# Mutating a nanobody against an Acidovorax head-tail joining protein

The target was a putative head-tail joining protein from Acidovorax radicis.

Target sequence: MQAGRISLKCLLQQPSGAVDELQQPIPDDWVTIAEPWCDPVSQSGIEAIRAGADTSVVRVSMGMRARAGVTAAMRLVGKYSGTVYQIEAVLPDNRDRSRMFLVCKVVS

Starting nanobody, numbered sequentially: QVQLQESGGGLVQPGGSLRLSCAASGTIVSNAVMGWYRQAPGKERELVASIFPDGGADYAESVEGRFTISRDNVKNTLYLQMNSLKPEDTAMYYCRDFKSQSWGQGTQVTVSS

Predicted complex (target, then binder):
């Protein structure tokens, strides 16, 4: 890693699949499937306004090592901060095929 | 439908090695994320290692450099090679198929002098 680069340890999580007595999915029940190092990049406020986004919504692009099978049903959680990032899009890094970006909405 | 059977656990001295196996049926180990988890008494089940369809592996910080996840696509089997074992590694070890969200029944690893 280059010196001075900001990286944060995340938990990559998917829904557990657990159900309650009524066979309904238990909300907020997640299983960690990896602990990637993520490189956050904030989206500009101009892009958020033009997209009709609520000004209270923060989106972050998270760079990480490429992994097949990551989907928008998953989320990232900062391991030490606890910040929840809901994944909205999964994008390849066109400049480096060993990397990928996750477009995330900051939830907490 | 999906069945996962862990084996290879046992009693080992600190610094020793074990290799865990997870034989799978009803799923193909190379088609989905597969993982190893562990649960010590009184603790939550935690990720140990995962392997993604492209063969990339991820490890918990506590085991990185000591444990290796791998798979044999011909035998449809997931492996965990555990080296330099510590008493803190004592737990029931489970494999998981993330596509079906299935768990195995577990195999006990005990690291004790």
């Amino acid at each position: 890693m280059q010196a001075g680069r900001i990286s944060l340890k995340c938990l990559l999580q998917q829904p557990s699949g657990a159900v309650d007595e009524l066979q309904q999915p238990i909300p907020d029940d997640w299983v960690t499937i990896a602990e990637p190092w993520c490189d956050p990049v904030s989206q500009s406020g101009i892009e958020a306004i033009r997209a009709g986004a609520d000004t209270s919504v923060v989106r972050v692009s998270m760079g990480m090592r490429a992994r097949a099978g990551v989907t928008a049903a998953m989320r990232l959680v900062g391991k030490y901060s606890g910040t929840v990032y809901q994944i909205e899009a999964v994008l390849p890094d066109n400049r480096d095929r060993s990397r990928m970006f996750l477009v995330c909405k900051v939830v907490s | 439908q999906v069945q996962l059977q862990e084996s290879g656990g046992g009693l080992v001295q600190p610094g020793g090695s074990l290799r865990l196996s997870c034989a799978a049926s009803g799923t193909i180990v190379s088609n989905a994320v597969m993982g190893w988890y562990r649960q010590a008494p009184g603790k939550e089940r935690e990720l140990v290692a995962s392997i993604f369809p492209d063969g990339g592996a991820d490890y918990a910080e506590s085991v990185e450099g000591r444990f290796t996840i791998s798979r044999d696509n011909v035998k449809n089997t997931l492996y965990l090679q555990m080296n330099s074992l510590k008493p803190e590694d004592t737990a029931m070890y489970y494999c998981r198929d993330f596509k079906s969200q299935s768990w195995g029944q577990g195999t006990q690893v005990t690291v004790s002098s």

All structures here were computed, and every verdict on binding is a prediction drawn from those models, not a measurement.

## CDR3 and the CDR2 contact patch

The first mutant carried Q101→R in the nanobody's CDR3, where the glutamine hydrogen-bonded to the backbone of target P15. Predicted binding was essentially unchanged. The arginine only grazed target Q14 through G17, and binder F52 lost contact with target I33. The mutation was not kept.

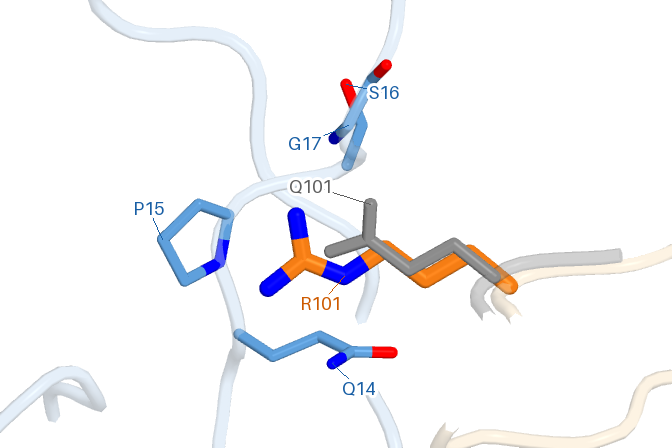
Q101→R beside target Q14 to G17, with the old side chain in gray, the new one in orange and target residues in blue. Only one of the repeated predictions is pictured each time, with dashes for its possible hydrogen bonds; the description keeps to bonds found in a majority of the models.

Next came F52→W and D58→T, both in CDR2. F52 lay against target I33, A34 and R67, while D58 touched A34 and formed salt bridges with R65 and R67. This mutant was expected to be a much weaker binder, and it could not be placed reliably on the target. The larger ring may not have fitted, or the lost negative charge may have mattered.

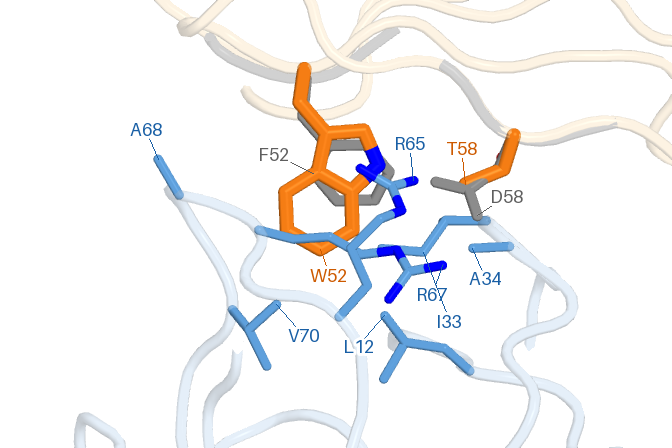
F52→W and D58→T laid onto the parent's pose, near target I33, A34, R65 and R67.

Q101→R was then paired with A57→T in CDR2. A57 made a backbone hydrogen bond to target R65, and Q101 had its bond to P15. The pair was predicted to bind more tightly and became the parent. T57 kept the backbone bond, R101 bonded to the P15 backbone and rested against Q14, and binder F98 picked up target V31. Since R101 alone had made little difference, the threonine probably contributed, perhaps because its branched side chain favors an extended backbone.

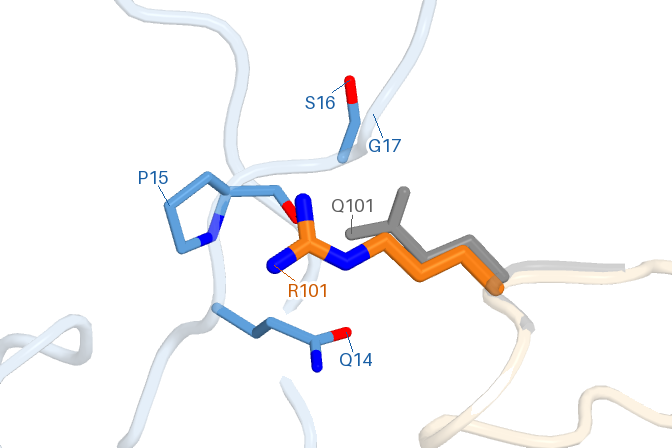
Q101→R in the double mutant, beside target Q14, P15, S16 and G17.

The following mutant combined S50→M with R101→S. S50, in CDR2, hydrogen-bonded to the backbone of target I33, and R101 engaged Q14 and P15. The predicted effect was strongly negative, with no trustworthy binding pose. Methionine lacks serine's hydroxyl and needs more room, which could explain the drop, although shortening R101 may have contributed.

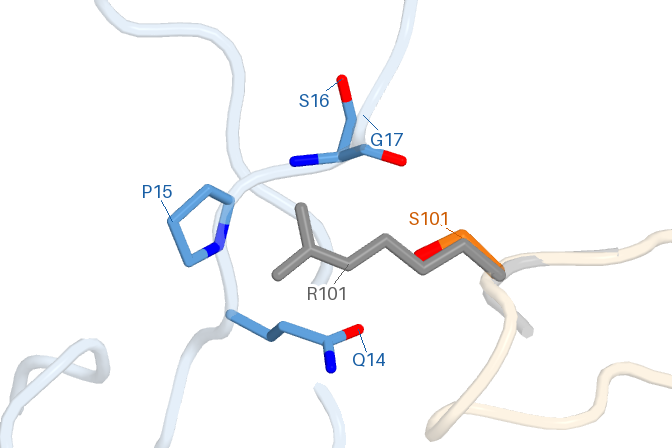
R101→S laid onto the parent's pose, next to target Q14 to G17.

## CDR2 and the target's R65 to A68 stretch

F52→L and D54→M were tested together. F52 covered target I33, A34 and R67, and D54 both touched A68 and hydrogen-bonded to its backbone. The mutations were predicted to impair binding severely, and the modelled placement became uncertain. A flat aromatic face and a polar bonding group had disappeared at once, so either loss could have been responsible.

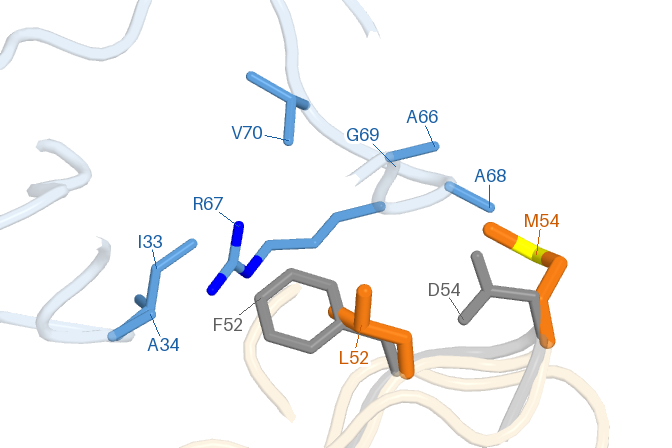
F52→L and D54→M laid onto the parent's pose, with target I33, A34 and A66 to V70.

D58→G and Y59→R changed neighboring CDR2 residues. D58 touched target A34 and paired with R65 and R67, whereas Y59 only brushed E35. Much weaker binding was predicted, and no reliable pose emerged. Removing an acid and adding an arginine made this stretch more positive, plausibly a poor match for the target's arginines.

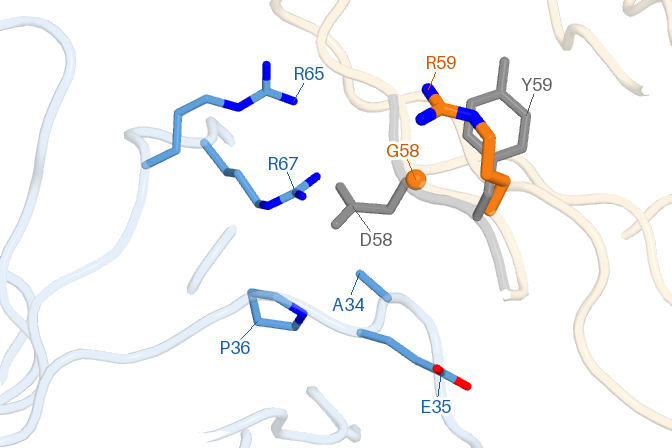
D58→G and Y59→R near target A34, E35, R65 and R67.

D58→E, on its own, lengthened the acid that met target A34, R65 and R67 by one carbon. The mutant was predicted to bind far more weakly. The glutamate still touched A34 and paired with R67, but the salt bridge to R65 was gone. Binder T57 switched its backbone bond from R65 to R67, while F98 lost target V31 and R101 traded its contact with Q14 for one with P15. Charge alone was apparently not enough, and aspartate's shorter reach seemed to suit this spot.

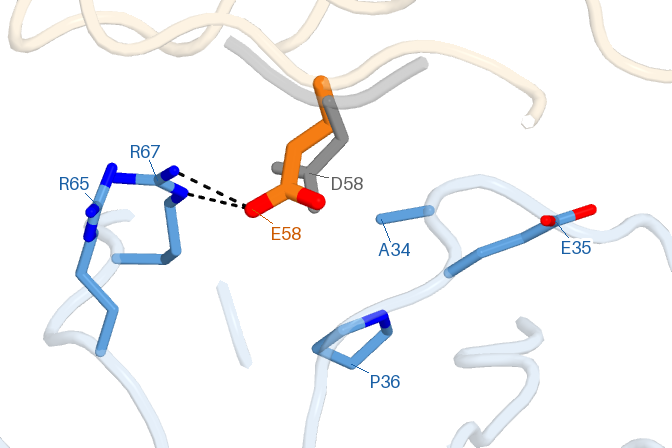
D58→E with target A34, E35, P36, R65 and R67.

Another single mutation, F52→V, replaced the ring that sat against target I33, A34 and R67. Its predicted effect was sharply negative, and the pose was too uncertain to interpret. Valine is hydrophobic but probably too short to cover the same surface. Alongside the leucine and tryptophan double mutants, this suggested that the site favors phenylalanine's particular size and shape.

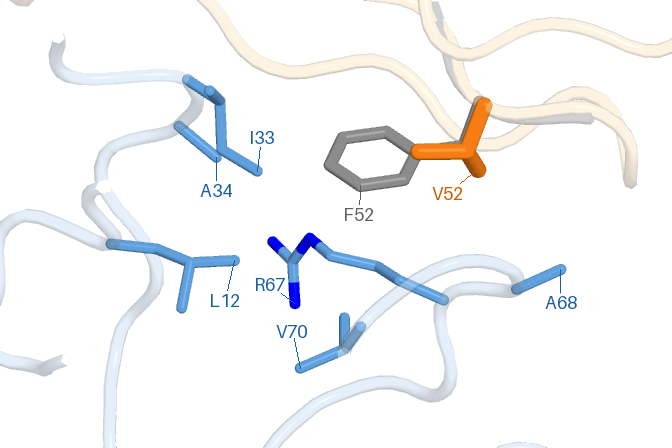
F52→V laid onto the parent's pose, near target I33, A34 and R67.

## The three CDRs around target I33

G56→S in CDR2 came with F98→W in CDR3. G56 skimmed target R65, while F98 made a backbone hydrogen bond to Q14 and lay against Q14, V31 and I33. The result was expected to be a stronger binder, and both mutations entered the parent. S56 lightly touched A66 and R67, and W98 kept only the backbone bond. Binder V33 gained contact with target I33, as did D54 with R67, but R101 let go of Q14 and P15, and binder E61 lost a salt bridge to target K79. These mixed changes did not clearly explain the gain or assign it to either mutation.

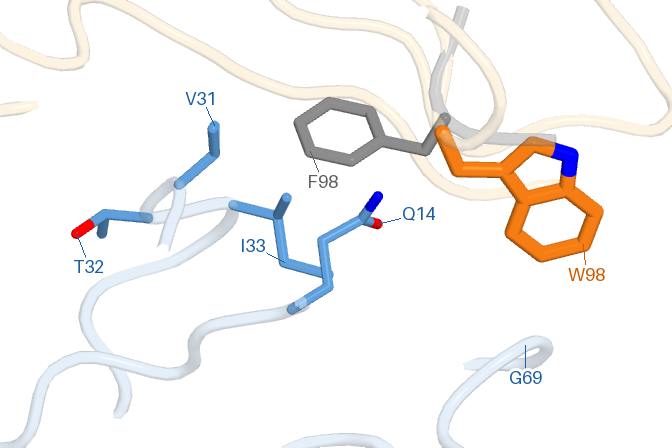
F98→W with target Q14, V31, T32, I33 and G69.

S50→R and T57→S followed. S50 hydrogen-bonded to the backbone of target I33, and T57 used its own backbone to bond with R65. A large loss of binding was predicted, with no dependable placement. Serine could in principle keep a backbone bond at 57, so suspicion fell on the long, positive arginine near target R67, though it was not tested alone.

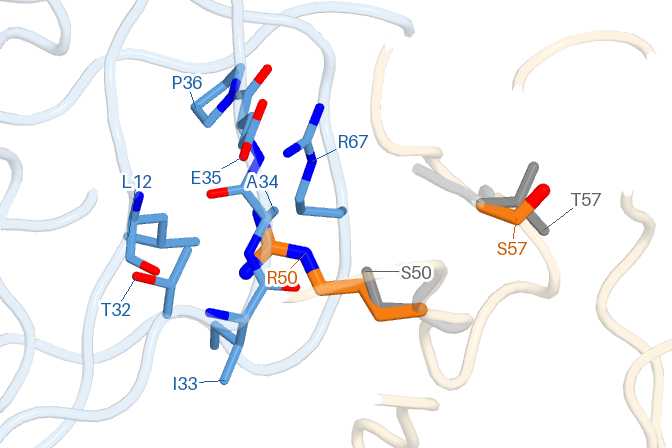
S50→R and T57→S laid onto the parent's pose, with target T32 to P36 and R67.

D58→K reversed the charge of a residue that, in this parent, touched target A34 and formed a salt bridge with R67. The mutant was expected to be a far weaker binder and lacked a credible pose. Lysine likely turned attraction to the target's arginines into repulsion. Together with the glutamate result, this pointed to a need for both negative charge and a short side chain.

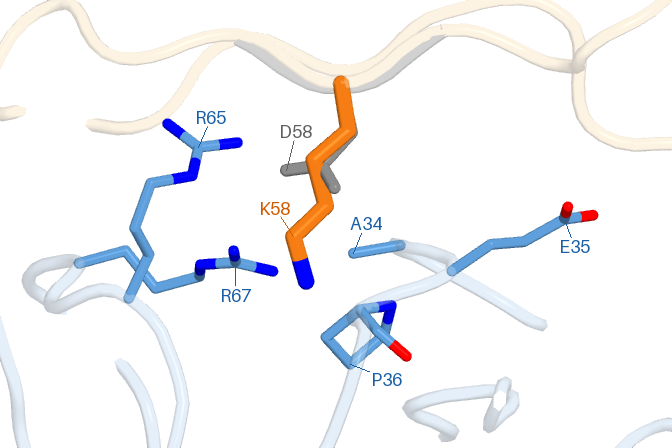
D58→K laid onto the parent's pose, near target A34, R65 and R67.

In CDR1, V33→I added a carbon to a side chain that rested on the target's own I33. This was predicted to improve binding, and the mutant took over as the parent. The new isoleucine kept that contact and also reached target G69. It probably filled a little spare space at the edge of the hydrophobic patch while preserving valine's branched shape.

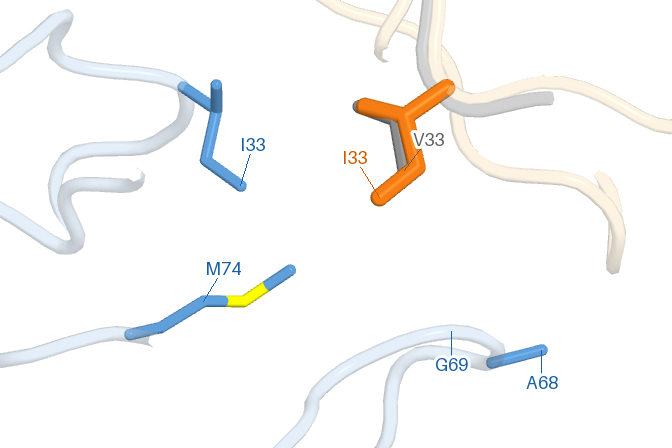
Binder V33→I beside target I33, A68, G69 and M74.

S50→Y was combined with S100→G. S50 held its hydrogen bond to the backbone of target I33, and S100, in CDR3, was only just in contact with S16. Predicted binding fell steeply, and the nanobody's position was left in doubt. Tyrosine has a hydroxyl, but at the end of a large ring that probably could not stand in for serine. Added flexibility from the glycine may also have hurt.

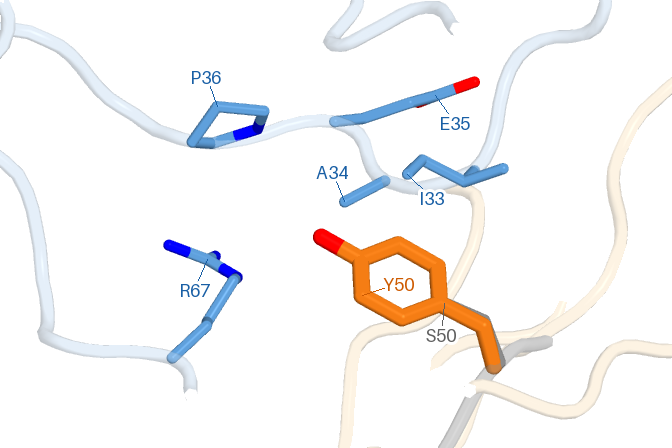
S50→Y laid onto the parent's pose, with target I33 to P36 and R67.

S50→I and Y59→S altered the same backbone-bonding serine and a CDR2 tyrosine with no consistent target contact. This mutant was predicted to bind much more weakly, again without a convincing pose. Every replacement for S50 had been larger, and all fared badly, which suggested a tight space suited to a small polar residue. Each came with a second mutation, however, so this remained an inference.

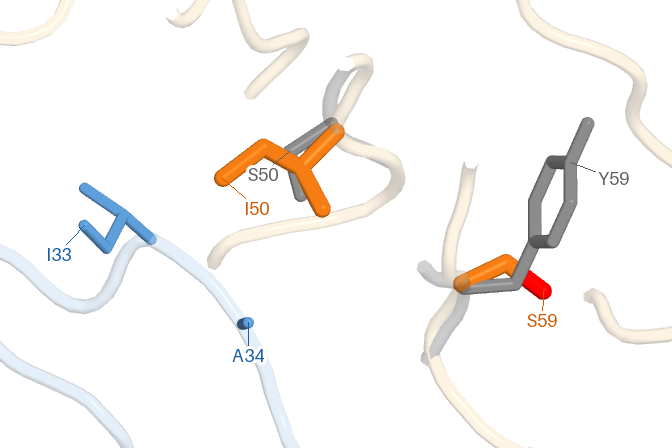
S50→I and Y59→S laid onto the parent's pose, beside target I33 and A34.

## Contacts with target A68 and the S16 loop

P53→V in CDR2 was paired with R101→Q in CDR3. P53 sat against target A68, and R101 now leaned on G17. The changes were predicted to impair binding substantially. V53 made only glancing contact with A68, and binder D54 lost its contact with R67. Q101 bonded to the P15 backbone, W98 exchanged its backbone bond for contacts with Q14 and target I33, and E61 regained K79. Glutamine and arginine had been roughly equivalent earlier, so losing proline's constraint on the loop was the likelier cause, though it was not isolated.

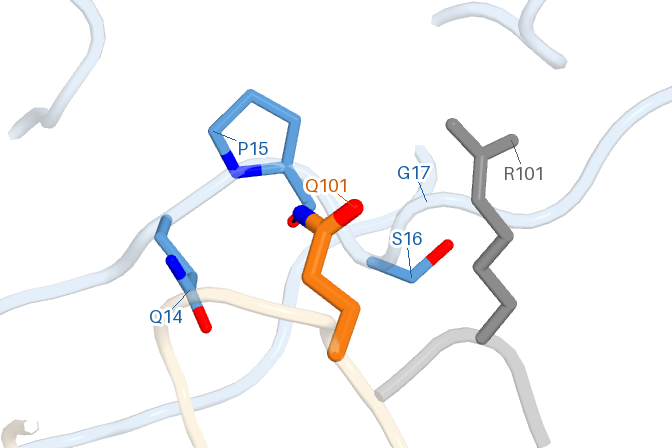
R101→Q near target Q14 to G17, with the parent laid onto the mutant's pose.

R96→M replaced a CDR3 arginine that hydrogen-bonded to the backbone of target S16 and touched V31. The predicted effect was neutral, and the parent was retained. M96 made no lasting target contact, and binder I33, W98 and R101 lost their interactions with target I33, Q14 and G17, respectively. Binder E61 gained a salt bridge to K79 and a backbone bond to E35, while also nearing E35's like charge. Those gains may have offset the losses, or R96 may have contributed little.

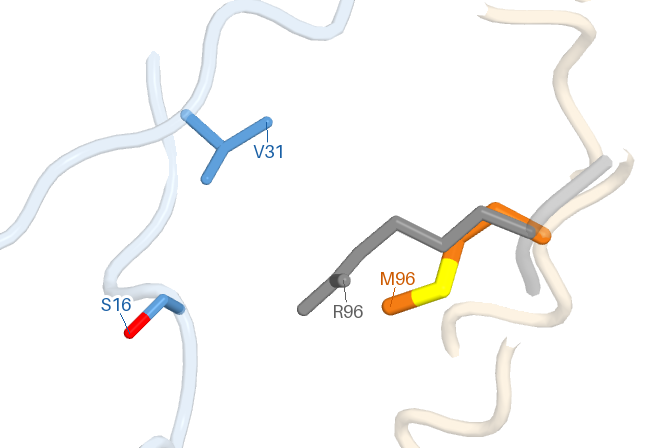
R96→M beside target S16 and V31.

## The whole interface

The best design carried V33→I, G56→S, A57→T, F98→W and Q101→R. It was predicted to bind far more tightly than the starting nanobody, with a confidently modelled interface in which S56 also hydrogen-bonded to the backbone of target A66.

Final sequence: QVQLQESGGGLVQPGGSLRLSCAASGTIVSNAIMGWYRQAPGKERELVASIFPDGSTDYAESVEGRFTISRDNVKNTLYLQMNSLKPEDTAMYYCRDWKSRSWGQGTQVTVSS

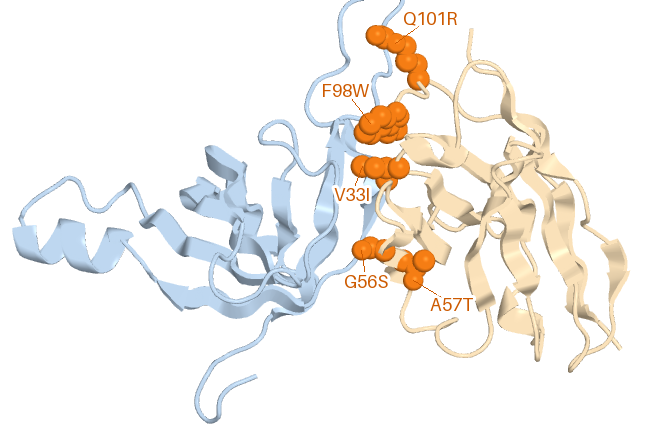
The final complex, with the target in pale blue, the binder in pale orange and the mutated side chains as orange spheres.

The predictions favored a binder that covers the target's V31 to A34 strand and R65 to G69 stretch, mainly through CDR2. The clearest preferences were phenylalanine at binder position 52, against target I33, A34 and R67, and aspartate at 58, facing R65 and R67. Isoleucine at binder position 33 helped by reaching target G69. Framework Y37, L47 and W103 also lined the strand but were never varied.

Evidence from paired mutations was less direct. It favored a small hydroxyl-bearing residue at 50, proline at 53 and aspartate at 54, and supported carrying S56, T57 and W98 forward. CDR3 positions 96 and 101 appeared more tolerant. The changes to avoid, by these predictions, are bulk at 50, a smaller aliphatic side chain at 52, and anything that lengthens, removes or reverses the acid at 58.